A binder for this target has to solve two problems at once. Part of the site is oily and aromatic and rewards close-fitting nonpolar side chains, while charged residues scattered around it reward a partner of opposite charge and punish a careless one. The target was a MerR family transcriptional regulator from Bdellovibrionales bacterium; proteins of this family typically bind DNA and act as dimers. The binder was a minibinder of 74 residues. Every structure and every binding outcome described here came from a structure prediction model, not from an experiment.

Target sequence: MNETLDLSDKKRFAPSADVLPTEVTVDEELQNALTSIPEKMAFKIGEVSELVGVKPYVLRYWESEFDALNPKKSRHNQRVYQKRDVELVMMIKKLLYRDRYSIEGARSALKGLKKDKKKAQALQEAAHKMESIRLRMEDVLDDIGRLRALF

Starting binder sequence: DHLSFDEAEVLAQARLKELEEIFKANGIDSFDSFRSKFEKTLDDAREDAAAEGSDTISIEDLVEIFRIQLLSVN

On the target, Y57, V58, Y61, L96 and Y97 offered an aromatic and aliphatic surface, with K55, R60 and E65 as charged neighbors. A second stretch, from M130 to I144, mixed nonpolar residues such as I133, M137, V140 and L141 with arginines. The starting binder met these with three helices. It served as the first template, the design on which each set of mutations was tried.

### Trial 1: I68S and L71A

Both mutations fell in the binder's helix 3. In the template, I68 packed against target V58 and Y61, while L71 covered target L96 and shared a backbone-to-backbone hydrogen bond with I103.

Owing to I68S and L71A, the complex was predicted to weaken greatly, and the template was kept. The model gave no reliable placement for either new side chain. A likely reason is lost nonpolar surface: serine is small and polar, and alanine is much smaller than leucine.

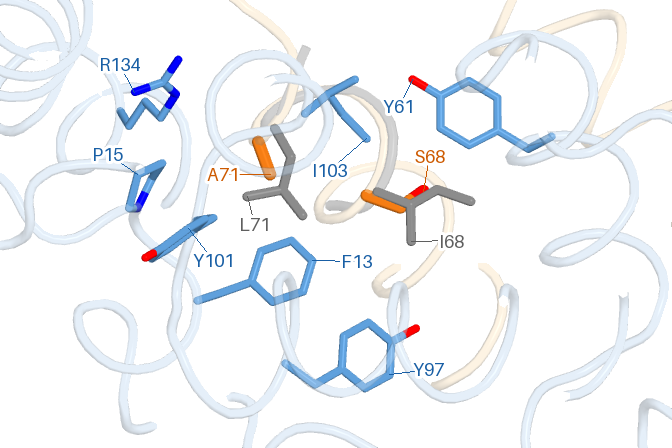
Close-up of I68S and L71A laid onto the template's pose, with the old side chains gray, the new ones orange and target residues including Y61, Y97 and I103 blue. These views use one predicted model apiece and draw its polar contacts as dashes; only those that persist from model to model count as bonds in the text.

### Trial 2: L11M and L71D

L11, in the binder's helix 1, had no steady contact with the target. L71 was again the residue covering target L96 and bonded through its backbone to I103.

The L11M, L71D variant showed reduced predicted binding to the target, so the template stayed. M11 made only marginal contact with target I144 and L147. D71 kept the backbone bond and leaned on I103, but no longer covered L96. Probably a charged side chain was a poor substitute for an oily one there, although the two mutations were not separated.

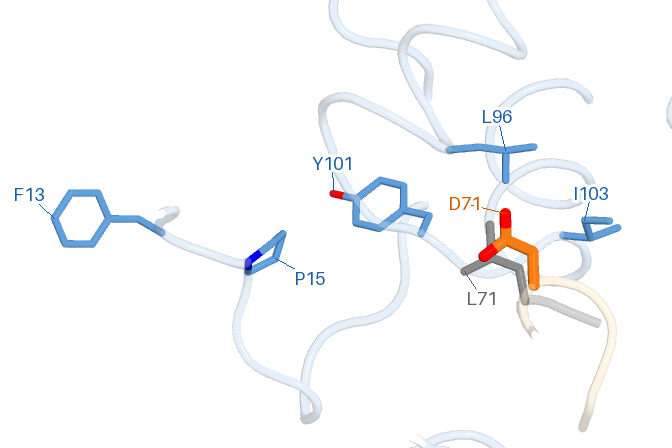
Close-up of L71D with target residues L96, Y101 and I103.

### Trial 3: I65F, I68A and L71F

This trial changed three helix 3 residues of the binder. I65 packed on target Y57, I68 on V58 and Y61, and L71 on L96.

Where I65F, I68A and L71F were made together, this binder's predicted affinity slipped a long way, and the template was unchanged. None of the three new side chains could be placed with confidence. The set altered size in both directions, adding two bulky rings and trimming I68 to alanine, which may have spoiled the fit; the trial cannot say which change mattered most.

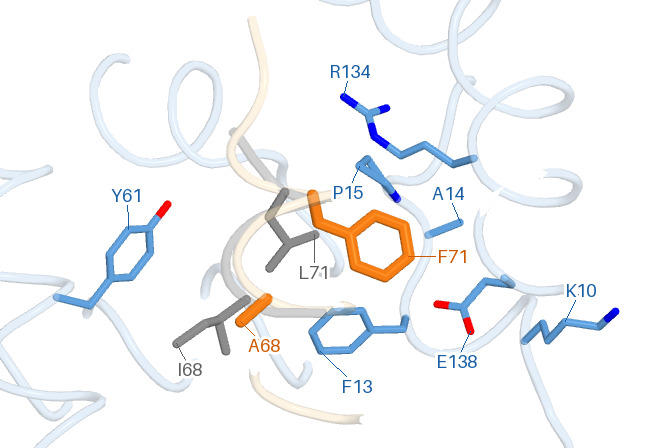
Close-up of I68A and L71F laid onto the template's pose, with target residues including F13, Y61 and R134.

### Trial 4: D48Y and F66D

In the binder's helix 2, D48 formed a salt bridge with target R60. In helix 3, F66 packed against target L141.

Owing to D48Y and F66D, the complex was predicted to weaken greatly. The template was retained. Neither replacement had a dependable pose. The inference is one of misplaced charge: tyrosine cannot replace aspartate's negative charge beside R60, and aspartate brings a charge to where a ring had met leucine.

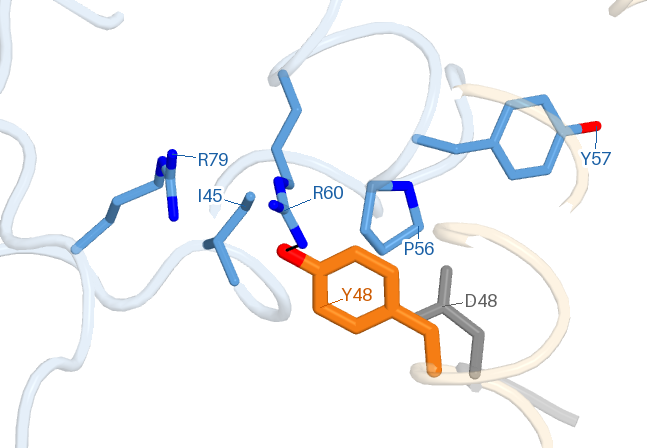
Close-up of D48Y with target residues P56, Y57 and R60.

### Trial 5: L19W and V73A

L19, in the binder's helix 1, packed on target M137 and V140. V73, near the end of the chain, packed on M130, and its backbone hydrogen-bonded to R134.

The L19W, V73A variant showed much reduced predicted binding to the target, and the template stood. The model did not settle on a position for W19 or A73. Tryptophan may have been too large for the space leucine filled, and alanine offers less surface to M130, but the two effects remain tangled.

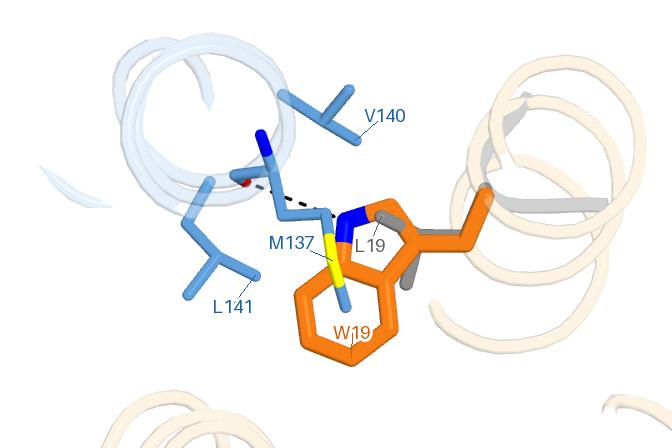
Close-up of L19W with target residues M137, V140 and L141.

### Trial 6: I57L and L71M

I57, in a strand of the binder, had no steady target contact. L71 packed on target L96 and held its backbone bond to I103.

Where I57L and L71M were made, this binder's predicted affinity climbed, and the variant became the new template. L57 still touched nothing on the target. M71 kept the backbone bond and packed on both L96 and Y97. Elsewhere, binder residues D61 and I68 gained packing on Y57, and L62 gained I144, while V73 lost M130. Methionine's long nonpolar side chain plausibly suited this oily patch, though I57L was not tested apart.

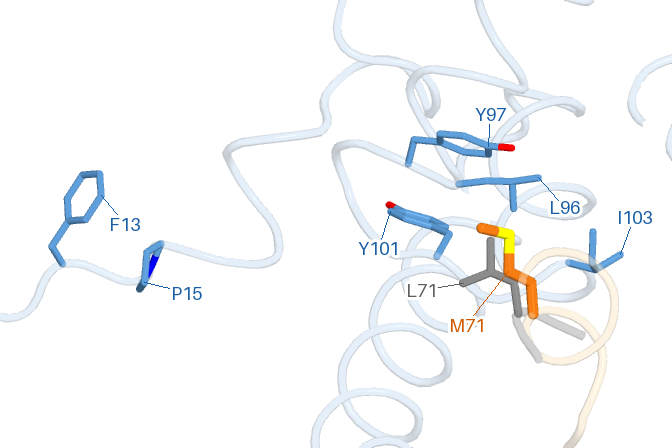
Close-up of L71M with target residues L96, Y97 and I103.

### Trial 7: V63I and I68V

Both positions lie in the binder's helix 3. V63 packed on target L141, and I68 now packed on Y57, V58 and Y61.

Owing to V63I and I68V, the complex was predicted to weaken, and the template from trial 6 was kept. I63 had only a slight contact with L141. V68 held V58 and Y61 but lost Y57, while V73 regained M130. Valine's smaller size may explain the lost contact with Y57.

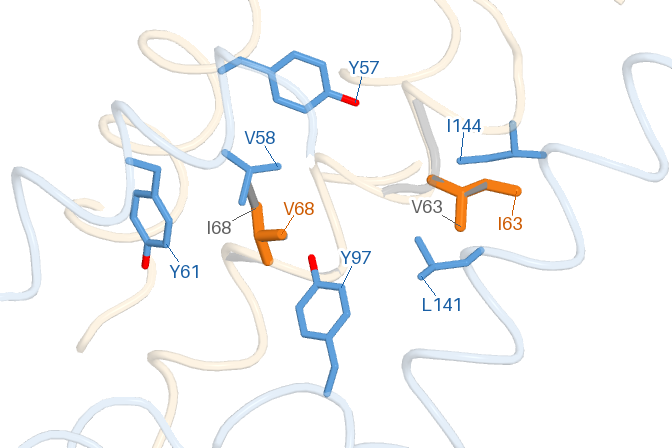
Close-up of V63I and I68V with target residues Y57, V58, Y61 and L141.

### Trial 8: N26D and I68V

N26, in the binder's helix 1, packed on target I133. I68 had the same three partners as before, and its mutation to valine was repeated with a different companion.

The N26D, I68V variant showed reduced predicted binding to the target. The template did not change. D26 gave up I133 for a salt bridge with R136, V68 again lost Y57, and L62 lost I144. The new ion pair evidently did not make up for the other changes, but neither mutation can be blamed alone.

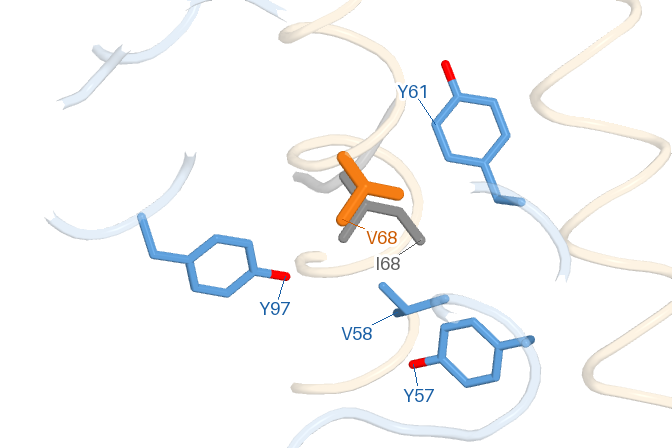
Close-up of I68V with target residues Y57, V58, Y61 and Y97.

### Trial 9: H2Y, L11V and T41G

The backbone of binder residue H2 hydrogen-bonded to target R148. L11 touched I144 only lightly, and T41, in helix 2, packed on Y57.

Where H2Y, L11V and T41G were made, this binder's predicted affinity slipped sharply, and the template was retained. No new residue had a trustworthy pose. Glycine has no side chain with which to cover Y57, a possible contributor, but the contacts do not explain so large a loss.

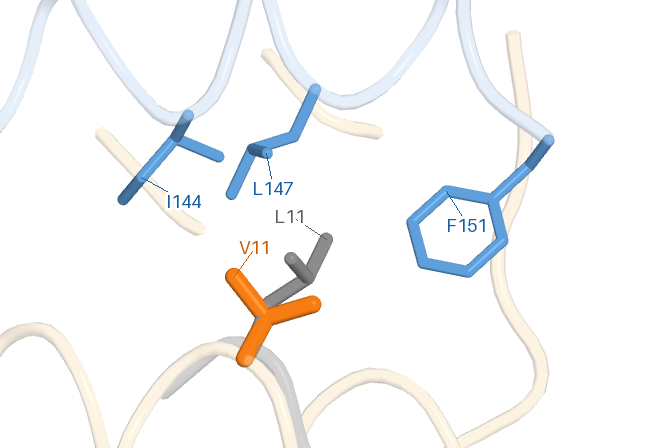
Close-up of L11V with target residues I144, L147 and F151.

### Trial 10: K37Q and L62R

K37, in the binder's helix 2, packed on target Y61 and formed a salt bridge with E65. L62, in helix 3, packed on I144.

Owing to K37Q and L62R, the complex was predicted to weaken greatly, and the template remained in place. Both new side chains lacked a confident position. Glutamine is uncharged and cannot keep the ion pair with E65, while arginine sets a charge against nonpolar I144. Either could have contributed.

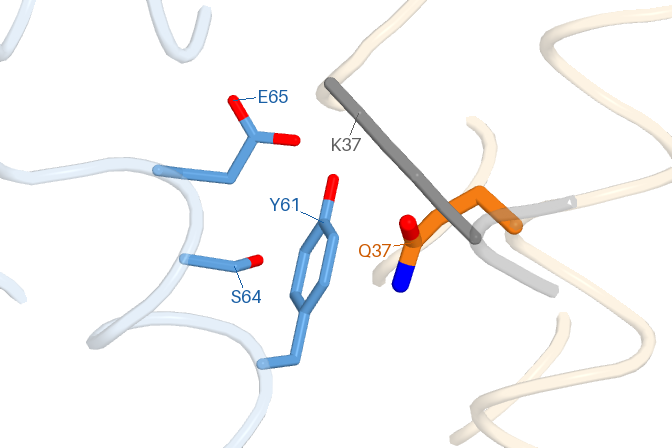
Close-up of K37Q with target residues Y61, S64 and E65.

### Trial 11: L11A and S72Y

L11 made its slight contact with target I144. S72, near the end of the binder's helix 3, hydrogen-bonded to Y61 and packed on I103.

The L11A, S72Y variant showed much reduced predicted binding to the target, so the template held. The model could not place A11 or Y72 reliably. Because L11 had so little contact to lose, crowding by the much larger tyrosine is a reasonable suspicion, but not an isolated result.

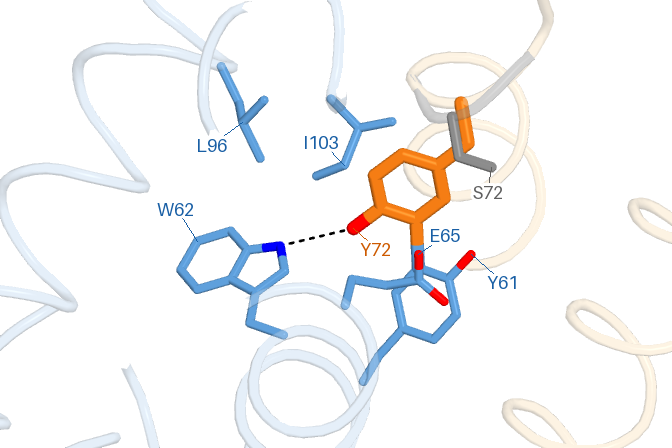
Close-up of S72Y with target residues Y61, E65, L96 and I103.

### Trial 12: K40M, V63I and Q69T

K40, in the binder's helix 2, had no steady contact. In helix 3, V63 packed on target L141 and Q69 on Y61.

Where K40M, V63I and Q69T were made, this binder's predicted affinity climbed, and the variant became the new template. M40 still had no target contact, and T69 kept Y61. I63 packed on both L141 and I144, R67 gained L141, and M71 gained I103. S72 lost both of its contacts, and I22 moved from M137 to R136. Isoleucine's extra nonpolar surface may have helped, yet V63I had also appeared in the weaker variant of trial 7, so its value seems to depend on its companions.

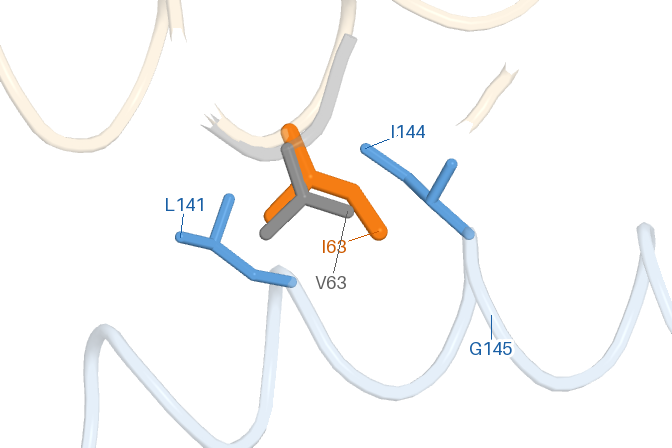
Close-up of V63I with target residues L141, I144 and G145.

### Trial 13: L19M and E60Q

L19 packed on target M137 and V140. E60, in the binder's helix 3, formed a salt bridge with R148.

Owing to neither L19M nor E60Q did the complex change noticeably; it was predicted to stay intact as before, and the template was not replaced. M19 kept both partners and added L141, while Q60 had no steady contact. I22 regained M137, but I63 lost I144 and R67 lost L141. Leucine and methionine are both nonpolar and similar in size, which probably made that exchange mild.

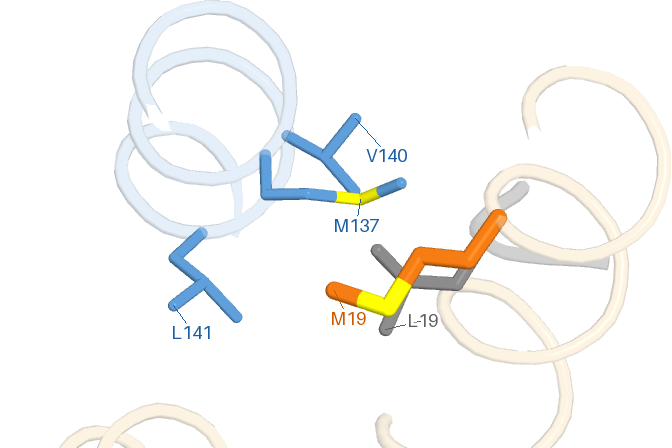
Close-up of L19M with target residues M137, V140 and L141.

### Trial 14: I65V and I68V

I65 packed on target Y57, and I68 on Y57, V58 and Y61. Each mutation shortened a branched nonpolar side chain in the binder's helix 3.

The I65V, I68V variant showed improved predicted binding to the target and became the new template. V65 kept Y57. V68 kept V58 and Y61 and exchanged Y57 for Y97. V73 regained M130, and T41 lost Y57. Two slimmer side chains may have fitted together better here, but I68V had twice accompanied weaker predictions, so it was no improvement in every setting.

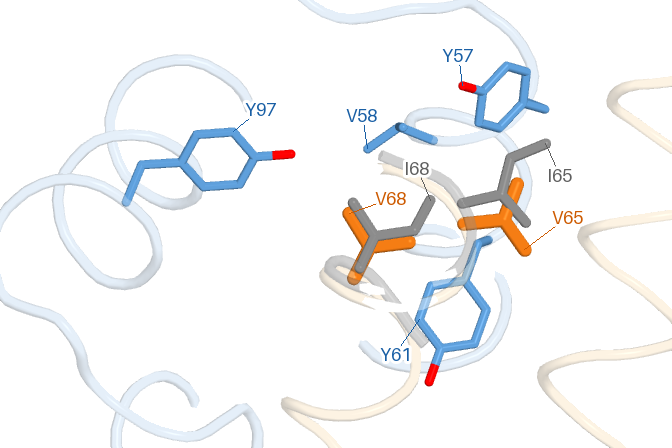
Close-up of I65V and I68V with target residues Y57, V58, Y61 and Y97.

### Trial 15: R67Y and V68M

R67, in the binder's helix 3, made only slight contact with target Y97. Its neighbor V68 packed on V58, Y61 and Y97.

Where R67Y and V68M were made, this binder's predicted affinity slipped sharply, and the template from trial 14 was kept. Y67 packed on L141, and M68 on Y57, V58 and Y61 but not Y97. S72 regained its hydrogen bond to Y61, while M71 lost I103. These modest exchanges do not account for the size of the drop.

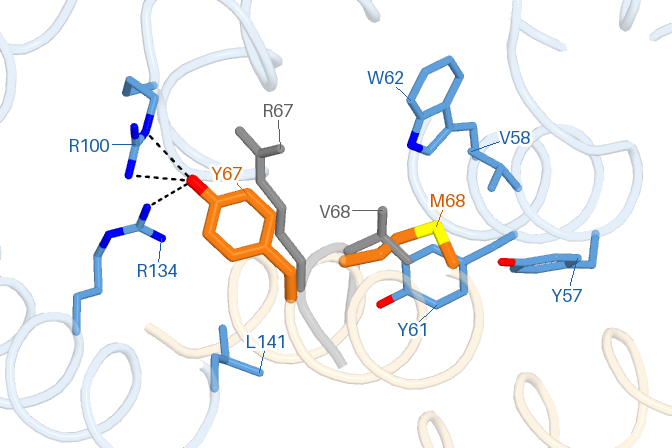
Close-up of R67Y and V68M with target residues including Y57, V58, Y61 and L141.

### Trial 16: R15Y, A45M and L70V

R15, in the binder's helix 1, packed on target L141. A45, in helix 2, packed on Y57, and L70, in helix 3, on M137.

Owing to R15Y, A45M and L70V, the complex was predicted to weaken greatly, and the template was unchanged. None of the new side chains had a dependable pose. Methionine is far bulkier than alanine, and valine is smaller than leucine, so a disturbed fit is plausible, with the blame undivided.

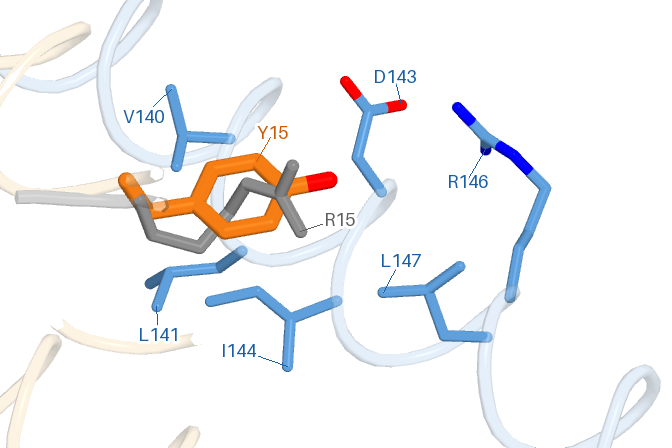
Close-up of R15Y with target residues V140, L141, I144 and L147.

### Trial 17: L11Q, I28Y and E64R

L11 had no steady contact, and I28, in a loop of the binder, packed on target I133. E64, in helix 3, packed on Y57 and Y97 and hydrogen-bonded to Y97.

The L11Q, I28Y, E64R variant showed essentially unchanged predicted binding to the target, and the template was retained. Q11 packed on L147, and Y28 on K129 and I133. R64 packed on K55, Y57 and V58 and hydrogen-bonded to Y57, but sat near the like charge of K55. K37 gained packing on E65, and V68 lost Y97. Gains and losses may have roughly cancelled.

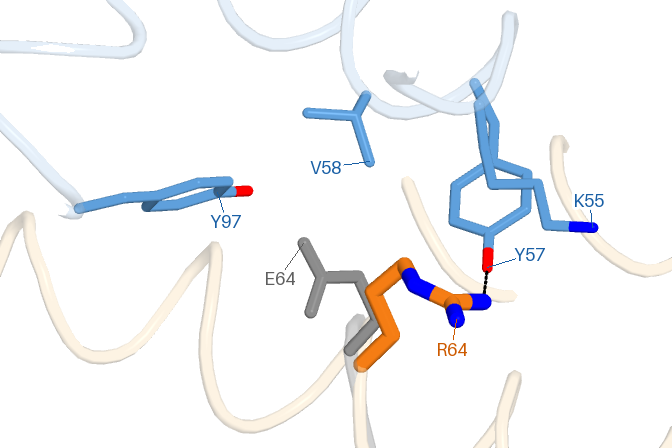
Close-up of E64R with target residues K55, Y57, V58 and Y97.

### What this target wants from a binder

The best design overall was the template set in trial 14. It carried I57L, L71M, K40M, V63I, Q69T, I65V and I68V, and its predicted binding was far stronger than that of the starting binder.

Final binder sequence: DHLSFDEAEVLAQARLKELEEIFKANGIDSFDSFRSKFEMTLDDAREDAAAEGSDTLSIEDLIEVFRVTLMSVN

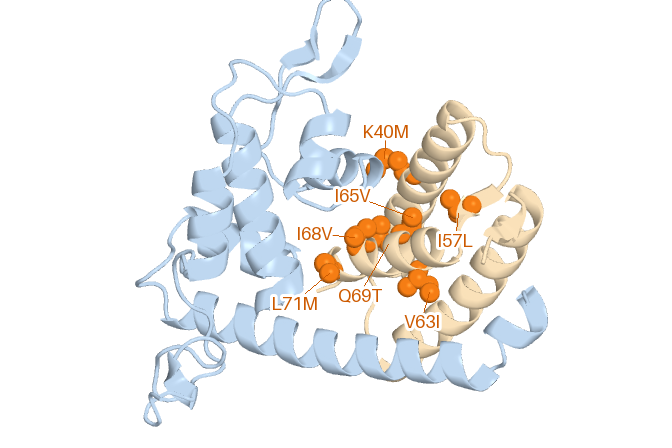
The whole final complex, with the target pale blue, the binder pale orange and the side chains that differ from the start shown as orange spheres.

The predictions favor a nonpolar face on the binder's helix 3. Position 71 needs a long, flexible nonpolar side chain: methionine met target L96, Y97 and I103, whereas alanine, aspartate and phenylalanine all appeared in weaker variants. Position 68 wants a branched nonpolar residue against V58 and Y61. Valine succeeded beside V65 but not in two earlier combinations, and serine, alanine and methionine each accompanied large losses. Valine at 65 suits Y57, while phenylalanine came with a loss.

On the second stretch, leucine at 19 and 70 and phenylalanine at 66 supply nonpolar contact, chiefly to M137. Methionine at 19 looked tolerable; tryptophan there, aspartate at 66 and valine at 70 all came in much weaker combinations.

Around this core, charges should be matched. The final model paired K37 with E65, D44 and D48 with R60, and D61 with K55. Losing the charge at 37 or 48 accompanied large predicted losses, though never alone; 44 and 61 were not tested. Position 64 seemed more forgiving, since arginine there, with two other mutations, left the prediction unchanged.

The things to avoid are charge against the oily patches, and bulk where the binder is small, as at A45 and S72. These remain cautions, because most mutations were tried in company and the same change could fare differently beside different partners.